# Editing a nanobody against ribonuclease Sa

This site on bacterial guanyl-specific ribonuclease Sa poses a mixed chemical problem. A helix runs out into a glycine-rich loop, with exposed polar backbone lying beside alanines, prolines and arginines. A binder must cover the nonpolar surface while replacing the hydrogen bonds that polar groups would make with water.

Target sequence: MRGDDRRGDAYPAFLPREAHDVLRRIAAGGPFDHRQDGSTFQNRENRLPKQPRGYYREYTVETPGSDDRGARRIVTGGDPPREYFYSDDHYRSFRRFDLAEGASR

Starting nanobody: QVQLQESGGGLVQAGGSLRLSCAASGNTISTISVGWYRQAPGKEREFVAGILLTVTPYADSVKGRFTISRDNAKNTVYLQMNSLKPEDTAVYYCAAFSHSTRETYWGQGTQVTVSS

Here is the predicted structure of the unmutated complex.
Amino acid sequence: MRGDDRRGDAYPAFLPREAHDVLRRIAAGGPFDHRQDGSTFQNRENRLPKQPRGYYREYTVETPGSDDRGARRIVTGGDPPREYFYSDDHYRSFRRFDLAEGASR
Amino acid sequence: QVQLQESGGGLVQAGGSLRLSCAASGNTISTISVGWYRQAPGKEREFVAGILLTVTPYADSVKGRFTISRDNAKNTVYLQMNSLKPEDTAVYYCAAFSHSTRETYWGQGTQVTVSS
Repeated sequence: MRGDDRRGDAYPAFLPREAHDVLRRIAAGGPFDHRQDGSTFQNRENRLPKQPRGYYREYTVETPGSDDRGARRIVTGGDPPREYFYSDDHYRSFRRFDLAEGASR
Repeated sequence: QVQLQESGGGLVQAGGSLRLSCAASGNTISTISVGWYRQAPGKEREFVAGILLTVTPYADSVKGRFTISRDNAKNTVYLQMNSLKPEDTAVYYCAAFSHSTRETYWGQGTQVTVSS
């Protein structure tokens, strides 16, 4: 599905397509491909707002052609997840984003 | 531990409607992800729809025809299926996922058959 015939698709344009798959899995309950997916993100460098331990969780976003997990991540905040952040540099910087109500894929 | 029970499947003519229910016990579904999946004969299980808070993704093949919703008082998730096609014939499964424990729970499935 593409363009205007996908009403309600509200993924930010800066997200790679592989991030859409991860976000769908988060909303649908998996499955996830890496054992680290859903584990606590410690936020030790305080690049995200300070929150209780366990508030942030990390998920791998596939990098095409990579033999390892790469540097792309989604970090969620809250239980259930209510906040979303994207990093493509292994947690050195983040872009906050929201998911539109009724977002697909 | 969450237990899931699907209901509402059956035989329906093309163009018809059905509402599937996924009733949960053992934990509230308002705080977890719930998804509907389906498996047709000879095919892999495929995603249909999910719900987490207000976020409701759909597979492209069902968007505009199916609607997922949740009734927190009944601890139940619904899949309203309209404009059914023979291609929608499958066993439909409900799954729930707890993000805090990273556990997944599956229902046993309910058959939907759409006749032409």

Numbering is sequential along each chain and follows no antibody scheme. All structures and changes in binding here are computed, with none confirmed by measurement.

## T54->D and F97->Y

Binder T54, in CDR2, touches target E101 and shares a backbone hydrogen bond with G102. F97, in CDR3, lies against target G29 and F32.

The mutant comes out far ahead in the prediction and becomes the best design so far. Y97 keeps both contacts, D54 only grazes target R105, and binder T31 leaves target P80. These contacts do not explain the gain, and neither edit can be credited alone.

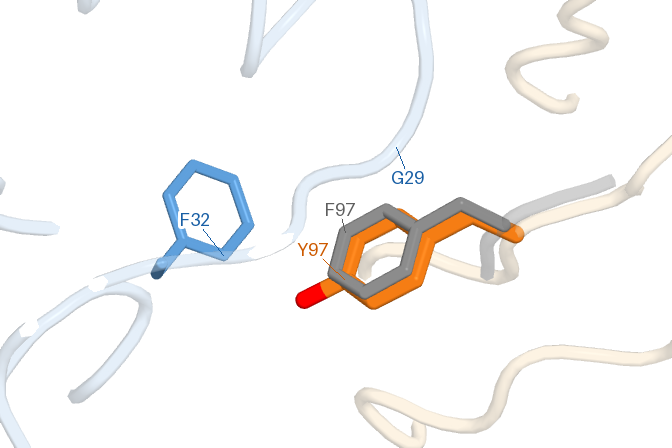
F97->Y beside target G29 and F32, with the old side chain gray, the new one orange and target residues blue. In every panel, a dashed line is a polar contact in that particular model; the text follows the consensus of the predictions, so the two can differ.

## R102->L

In CDR3, R102 hydrogen-bonds to the backbone of target R35 and D37 and rests on G38 and S39.

Leucine is expected to hurt greatly, so R102 stays. Only the contact with target G38 survives, and the missing hydrogen bonds probably account for the loss.

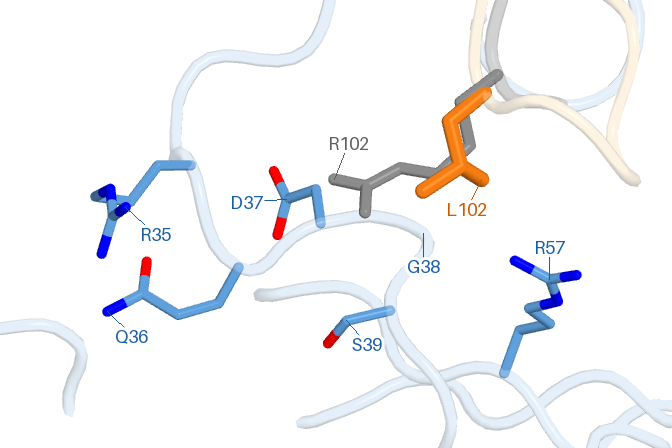
R102->L near target R35, D37, G38 and S39.

## V34->I and H99->K

V34, in CDR1, skims target A27 and A28. H99, in CDR3, contacts target I26 and P81, hydrogen-bonds to the I26 backbone, and bonds through its own backbone to target R57.

The pair falls far behind in the prediction and is dropped. No reliable binding arrangement emerges, leaving the cause unresolved.

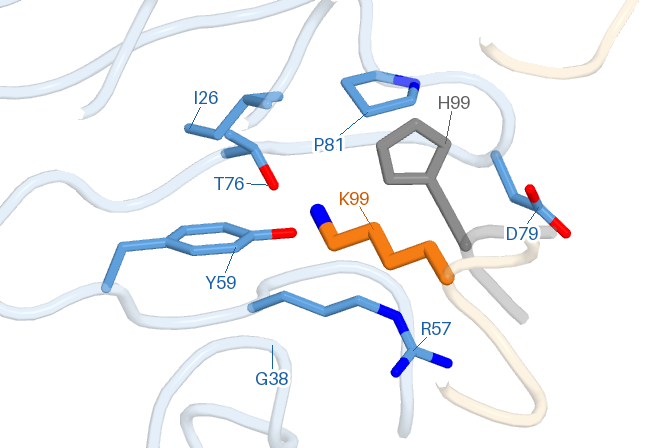
H99->K laid onto the earlier pose, near target I26, R57 and P81.

## P57->G

P57, in CDR2, sits against R24 and A27 of the target helix.

This edit is expected to hurt badly and is discarded. Glycine holds no lasting contact, although binder T31 regains target P80. The proline ring likely supplies both packing surface and backbone stiffness.

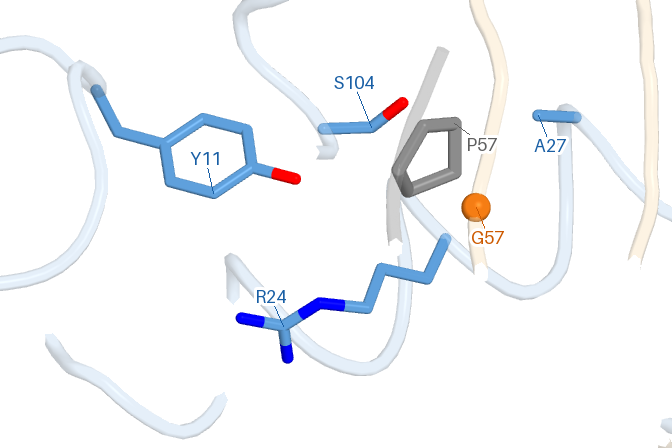
P57->G beside target R24 and A27.

## S33->A and L53->I

S33, in CDR1, hydrogen-bonds to the backbone of target I26 and A27 and nestles against A27 and A28. L53, in CDR2, meets target P80 and R82.

The prediction puts this mutant far behind, so neither edit is kept. Both new residues retain their packing partners, but alanine loses the hydrogen bonds. The absent hydroxyl is a plausible cause, though isoleucine may contribute.

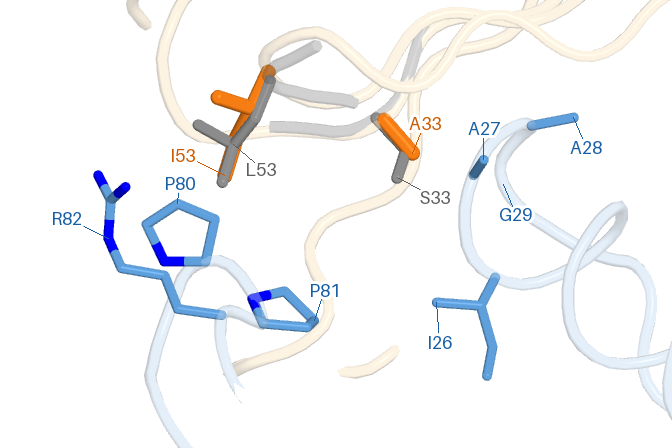
S33->A and L53->I near target I26, A27, P80 and R82.

## G50->W and L52->Y

Within CDR2, G50 brushes target A27 and A28, while L52 covers target I26, A27 and P81.

Together the edits are expected to hurt severely and are set aside. The model cannot place the binder with confidence, perhaps because one or both rings crowd the helix.

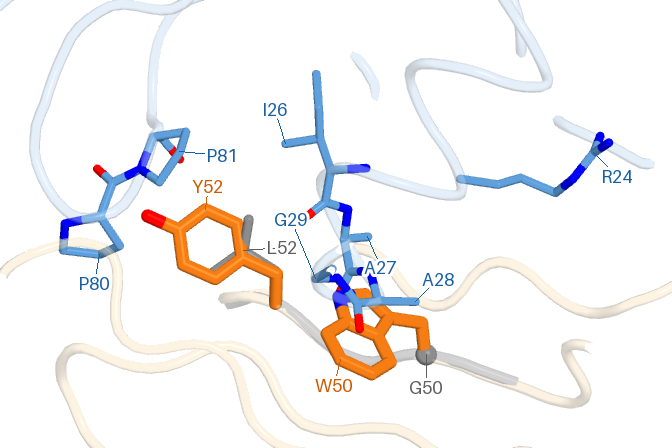
G50->W and L52->Y laid onto the earlier pose, near target I26, A27, A28 and P81.

## S33->Y

Tyrosine replaces the binder serine that bonds to the backbone of target I26 and A27.

The mutant lands far behind in the prediction, and S33 remains. There is no dependable pose. Tyrosine has a hydroxyl too, but probably holds it too far out on too bulky a ring.

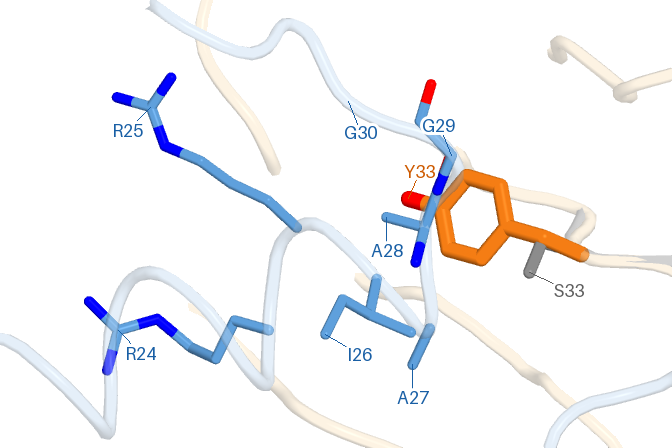
S33->Y laid onto the earlier pose, beside target I26, A27 and A28.

## S33->Q and L52->I

Binder S33 and L52 both engage target I26 and A27, the serine through hydrogen bonds and the leucine through nonpolar contact.

These edits are expected to hurt greatly and are not retained. The modelled complex is uncertain. Glutamine's length or isoleucine's branching near the backbone could spoil the fit, but their effects cannot be separated.

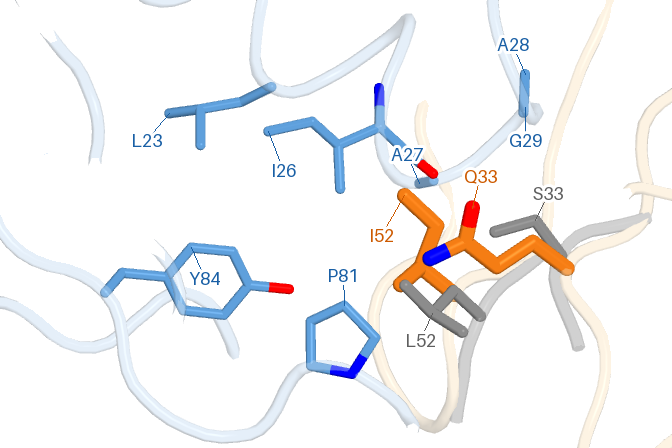
S33->Q and L52->I laid onto the earlier pose, near target I26, A27 and P81.

## H99->P

Binder H99 touches target I26 and P81, with hydrogen bonds to the I26 backbone and to R57.

Proline comes out far ahead in the prediction and joins the best design so far. It keeps only the backbone bond to target R57, but other contacts shift. Binder S33 and T104 gain hydrogen bonds to the target G29 backbone, and T104 settles against target P31. S33 gives up its bond to target A27 and its contact with A28. The gain may come from this reseating, possibly aided by a stiffer CDR3.

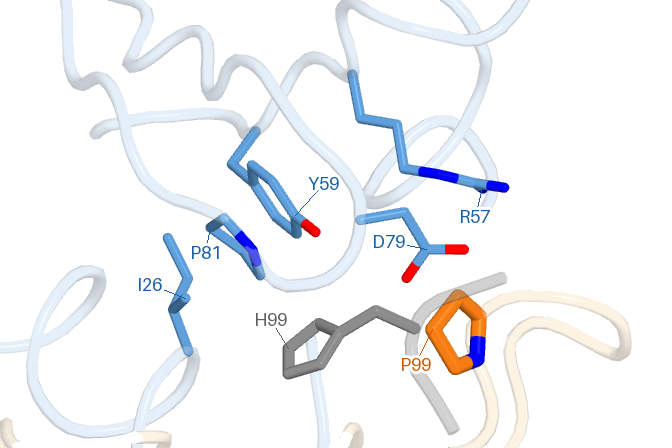
H99->P near target I26, R57 and P81.

## L53->G and D54->S

Binder L53 leans on target P80 and R82, while binder D54 only just reaches target E101 and R105.

The mutant trails far behind in the prediction and is dropped. G53 scarcely meets target P80, and S54 grazes target E101 and G102. Binder L52 and T104 pick up packing against target P80 and G29, respectively, but framework Y37 loses its bond to the target A28 backbone. Removing leucine's bulk may loosen this edge.

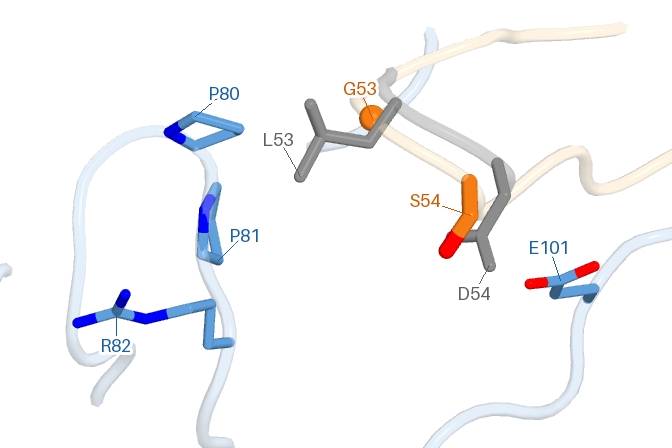
L53->G and D54->S near target P80, R82 and E101.

## P99->K and T104->I

In CDR3, the P99 backbone bonds to target R57, and T104 bonds to the target G29 backbone while touching P31.

The combination is expected to hurt badly, so both residues stay. The binder adopts a different pose, with K99 brushing target D33 and E62 and I104 against target R25. Losing either the hydroxyl or the ring could unseat the loop, as could the added charge.

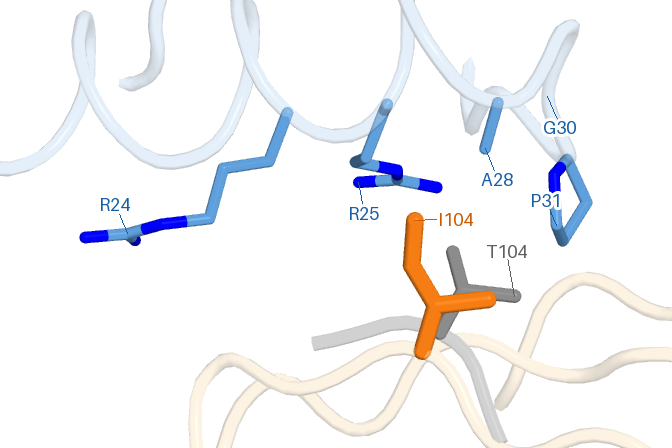
T104->I with the old binder laid onto the new pose, near target R25 and P31.

## T104->K

This edit changes only binder T104, the partner of target G29 and P31.

Lysine comes out far behind in the prediction and is discarded. No trustworthy pose results. A long, charged side chain probably cannot reproduce threonine's short reach to the backbone.

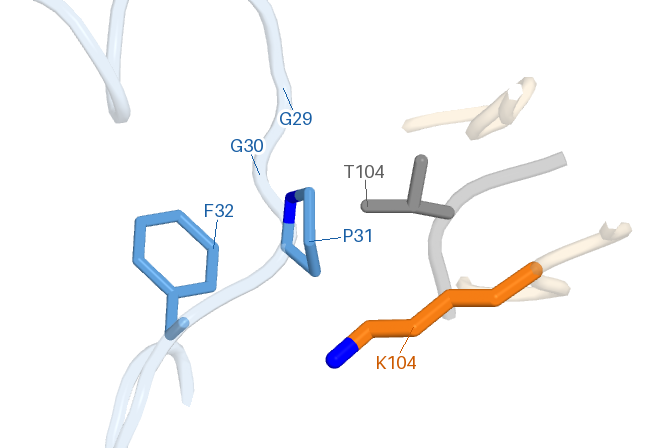
T104->K beside target G29, G30, P31 and F32.

## D54->S

Binder D54 makes only glancing contact with target E101 and R105.

The mutant comes out about level in the prediction, and D54 is retained. Serine skims target E101, and binder L53 loses contact with target R82. The negative charge appears dispensable, which points to L53->G as the costly edit in the earlier pair.

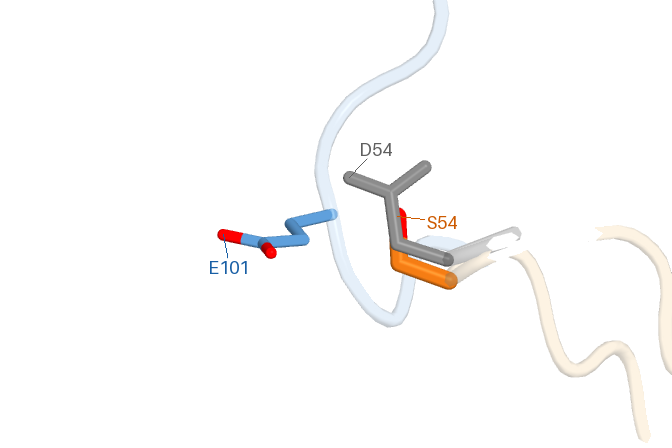
D54->S beside target E101.

## P57->V

Valine replaces the binder proline resting on target R24 and A27.

The edit is expected to hurt greatly, so P57 stays. The binder has no convincing placement. Since glycine also fares poorly, proline's particular shape or backbone constraint seems to matter beyond simply being nonpolar.

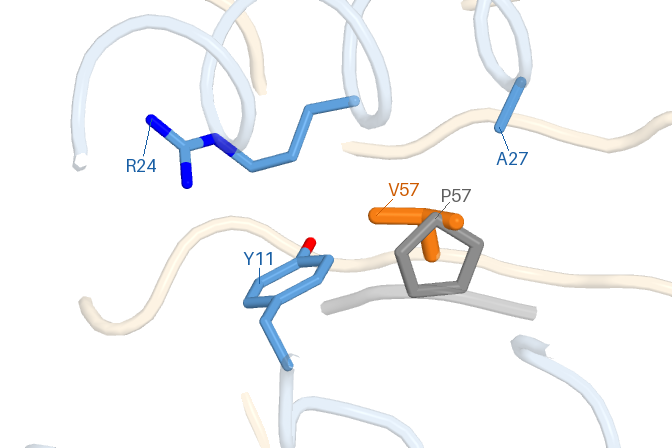
P57->V beside target R24 and A27.

## A96->V and Y97->D

In CDR3, A96 lightly touches target G29, and Y97 lies over target G29 and F32.

The prediction places the pair far behind, and neither is kept. No reliable complex forms in the model. Valine might crowd the site, or aspartate might put charge where a ring fits better.

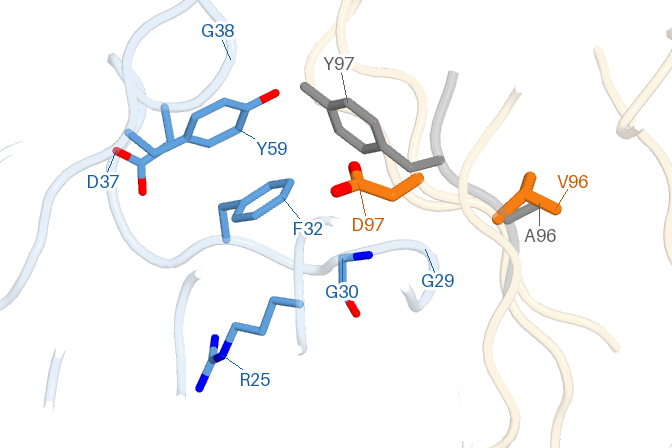
A96->V and Y97->D laid onto the earlier pose, near target G29 and F32.

## A96->V

Binder A96, at the fringe of target G29, now changes alone.

This too is expected to hurt severely and is dropped. The pose is again uncertain, suggesting little room for branching. Valine suffices for a large loss, so the separate effect of Y97->D remains unknown.

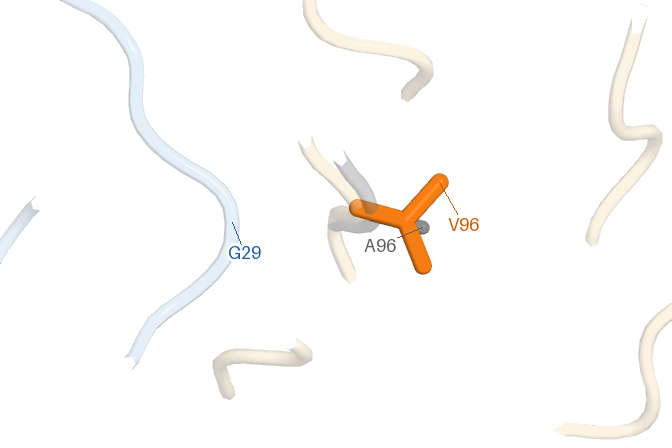
A96->V laid onto the earlier pose, beside target G29.

## Y97->W and P99->F

Binder Y97 covers target G29 and F32, while binder P99 bonds through its backbone to target R57.

The mutant comes out ahead in the prediction, and both edits are kept. Those contacts persist, and F99 adds packing against target P81. Broader nonpolar coverage is a likely reason, though neither ring's contribution is isolated.

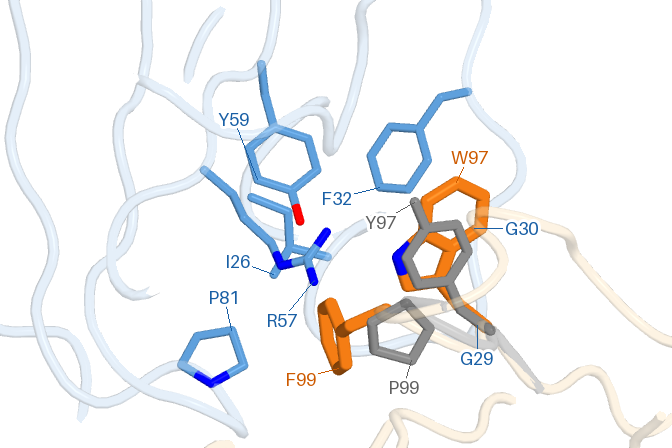
Y97->W and P99->F near target G29, F32, R57 and P81.

## T54->D, F97->W and H99->F together

The best design overall carries these three edits. It comes out far ahead of the start in the prediction, with a confidently modelled interface.

Final nanobody: QVQLQESGGGLVQAGGSLRLSCAASGNTISTISVGWYRQAPGKEREFVAGILLDVTPYADSVKGRFTISRDNAKNTVYLQMNSLKPEDTAVYYCAAWSFSTRETYWGQGTQVTVSS

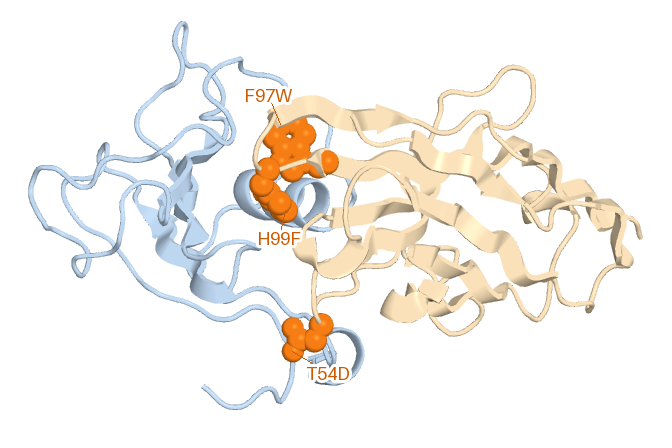
The whole final complex, with the target pale blue, the binder pale orange and side chains that differ from the start as orange spheres.

The predictions favor a binder that hydrogen-bonds to the target's exposed backbone. Short hydroxyl side chains suit binder positions 33 (to target I26 and G29) and 104 (to target G29), while arginine at 102 reaches target R35 and D37. Framework Y37, never edited, adds bonds to target A28 and G30.

Around these bonds, they favor well-fitted nonpolar packing: binder P57 on the helix, L52 and L53 by target P81 and P80, and an aromatic ring at 97 over target G29 and F32. Binder position 99 does well with proline, or with phenylalanine alongside W97, both keeping the backbone bond to target R57. Binder position 54 accepts aspartate or serine.

In the binder, the predictions argue against tyrosine at 33, valine at 96, glycine or valine at 57, leucine at 102, lysine at 104 and probably glycine at 53. Lysine at 99 and large rings at 50 and 52 are also suspect, although that evidence comes only from paired edits.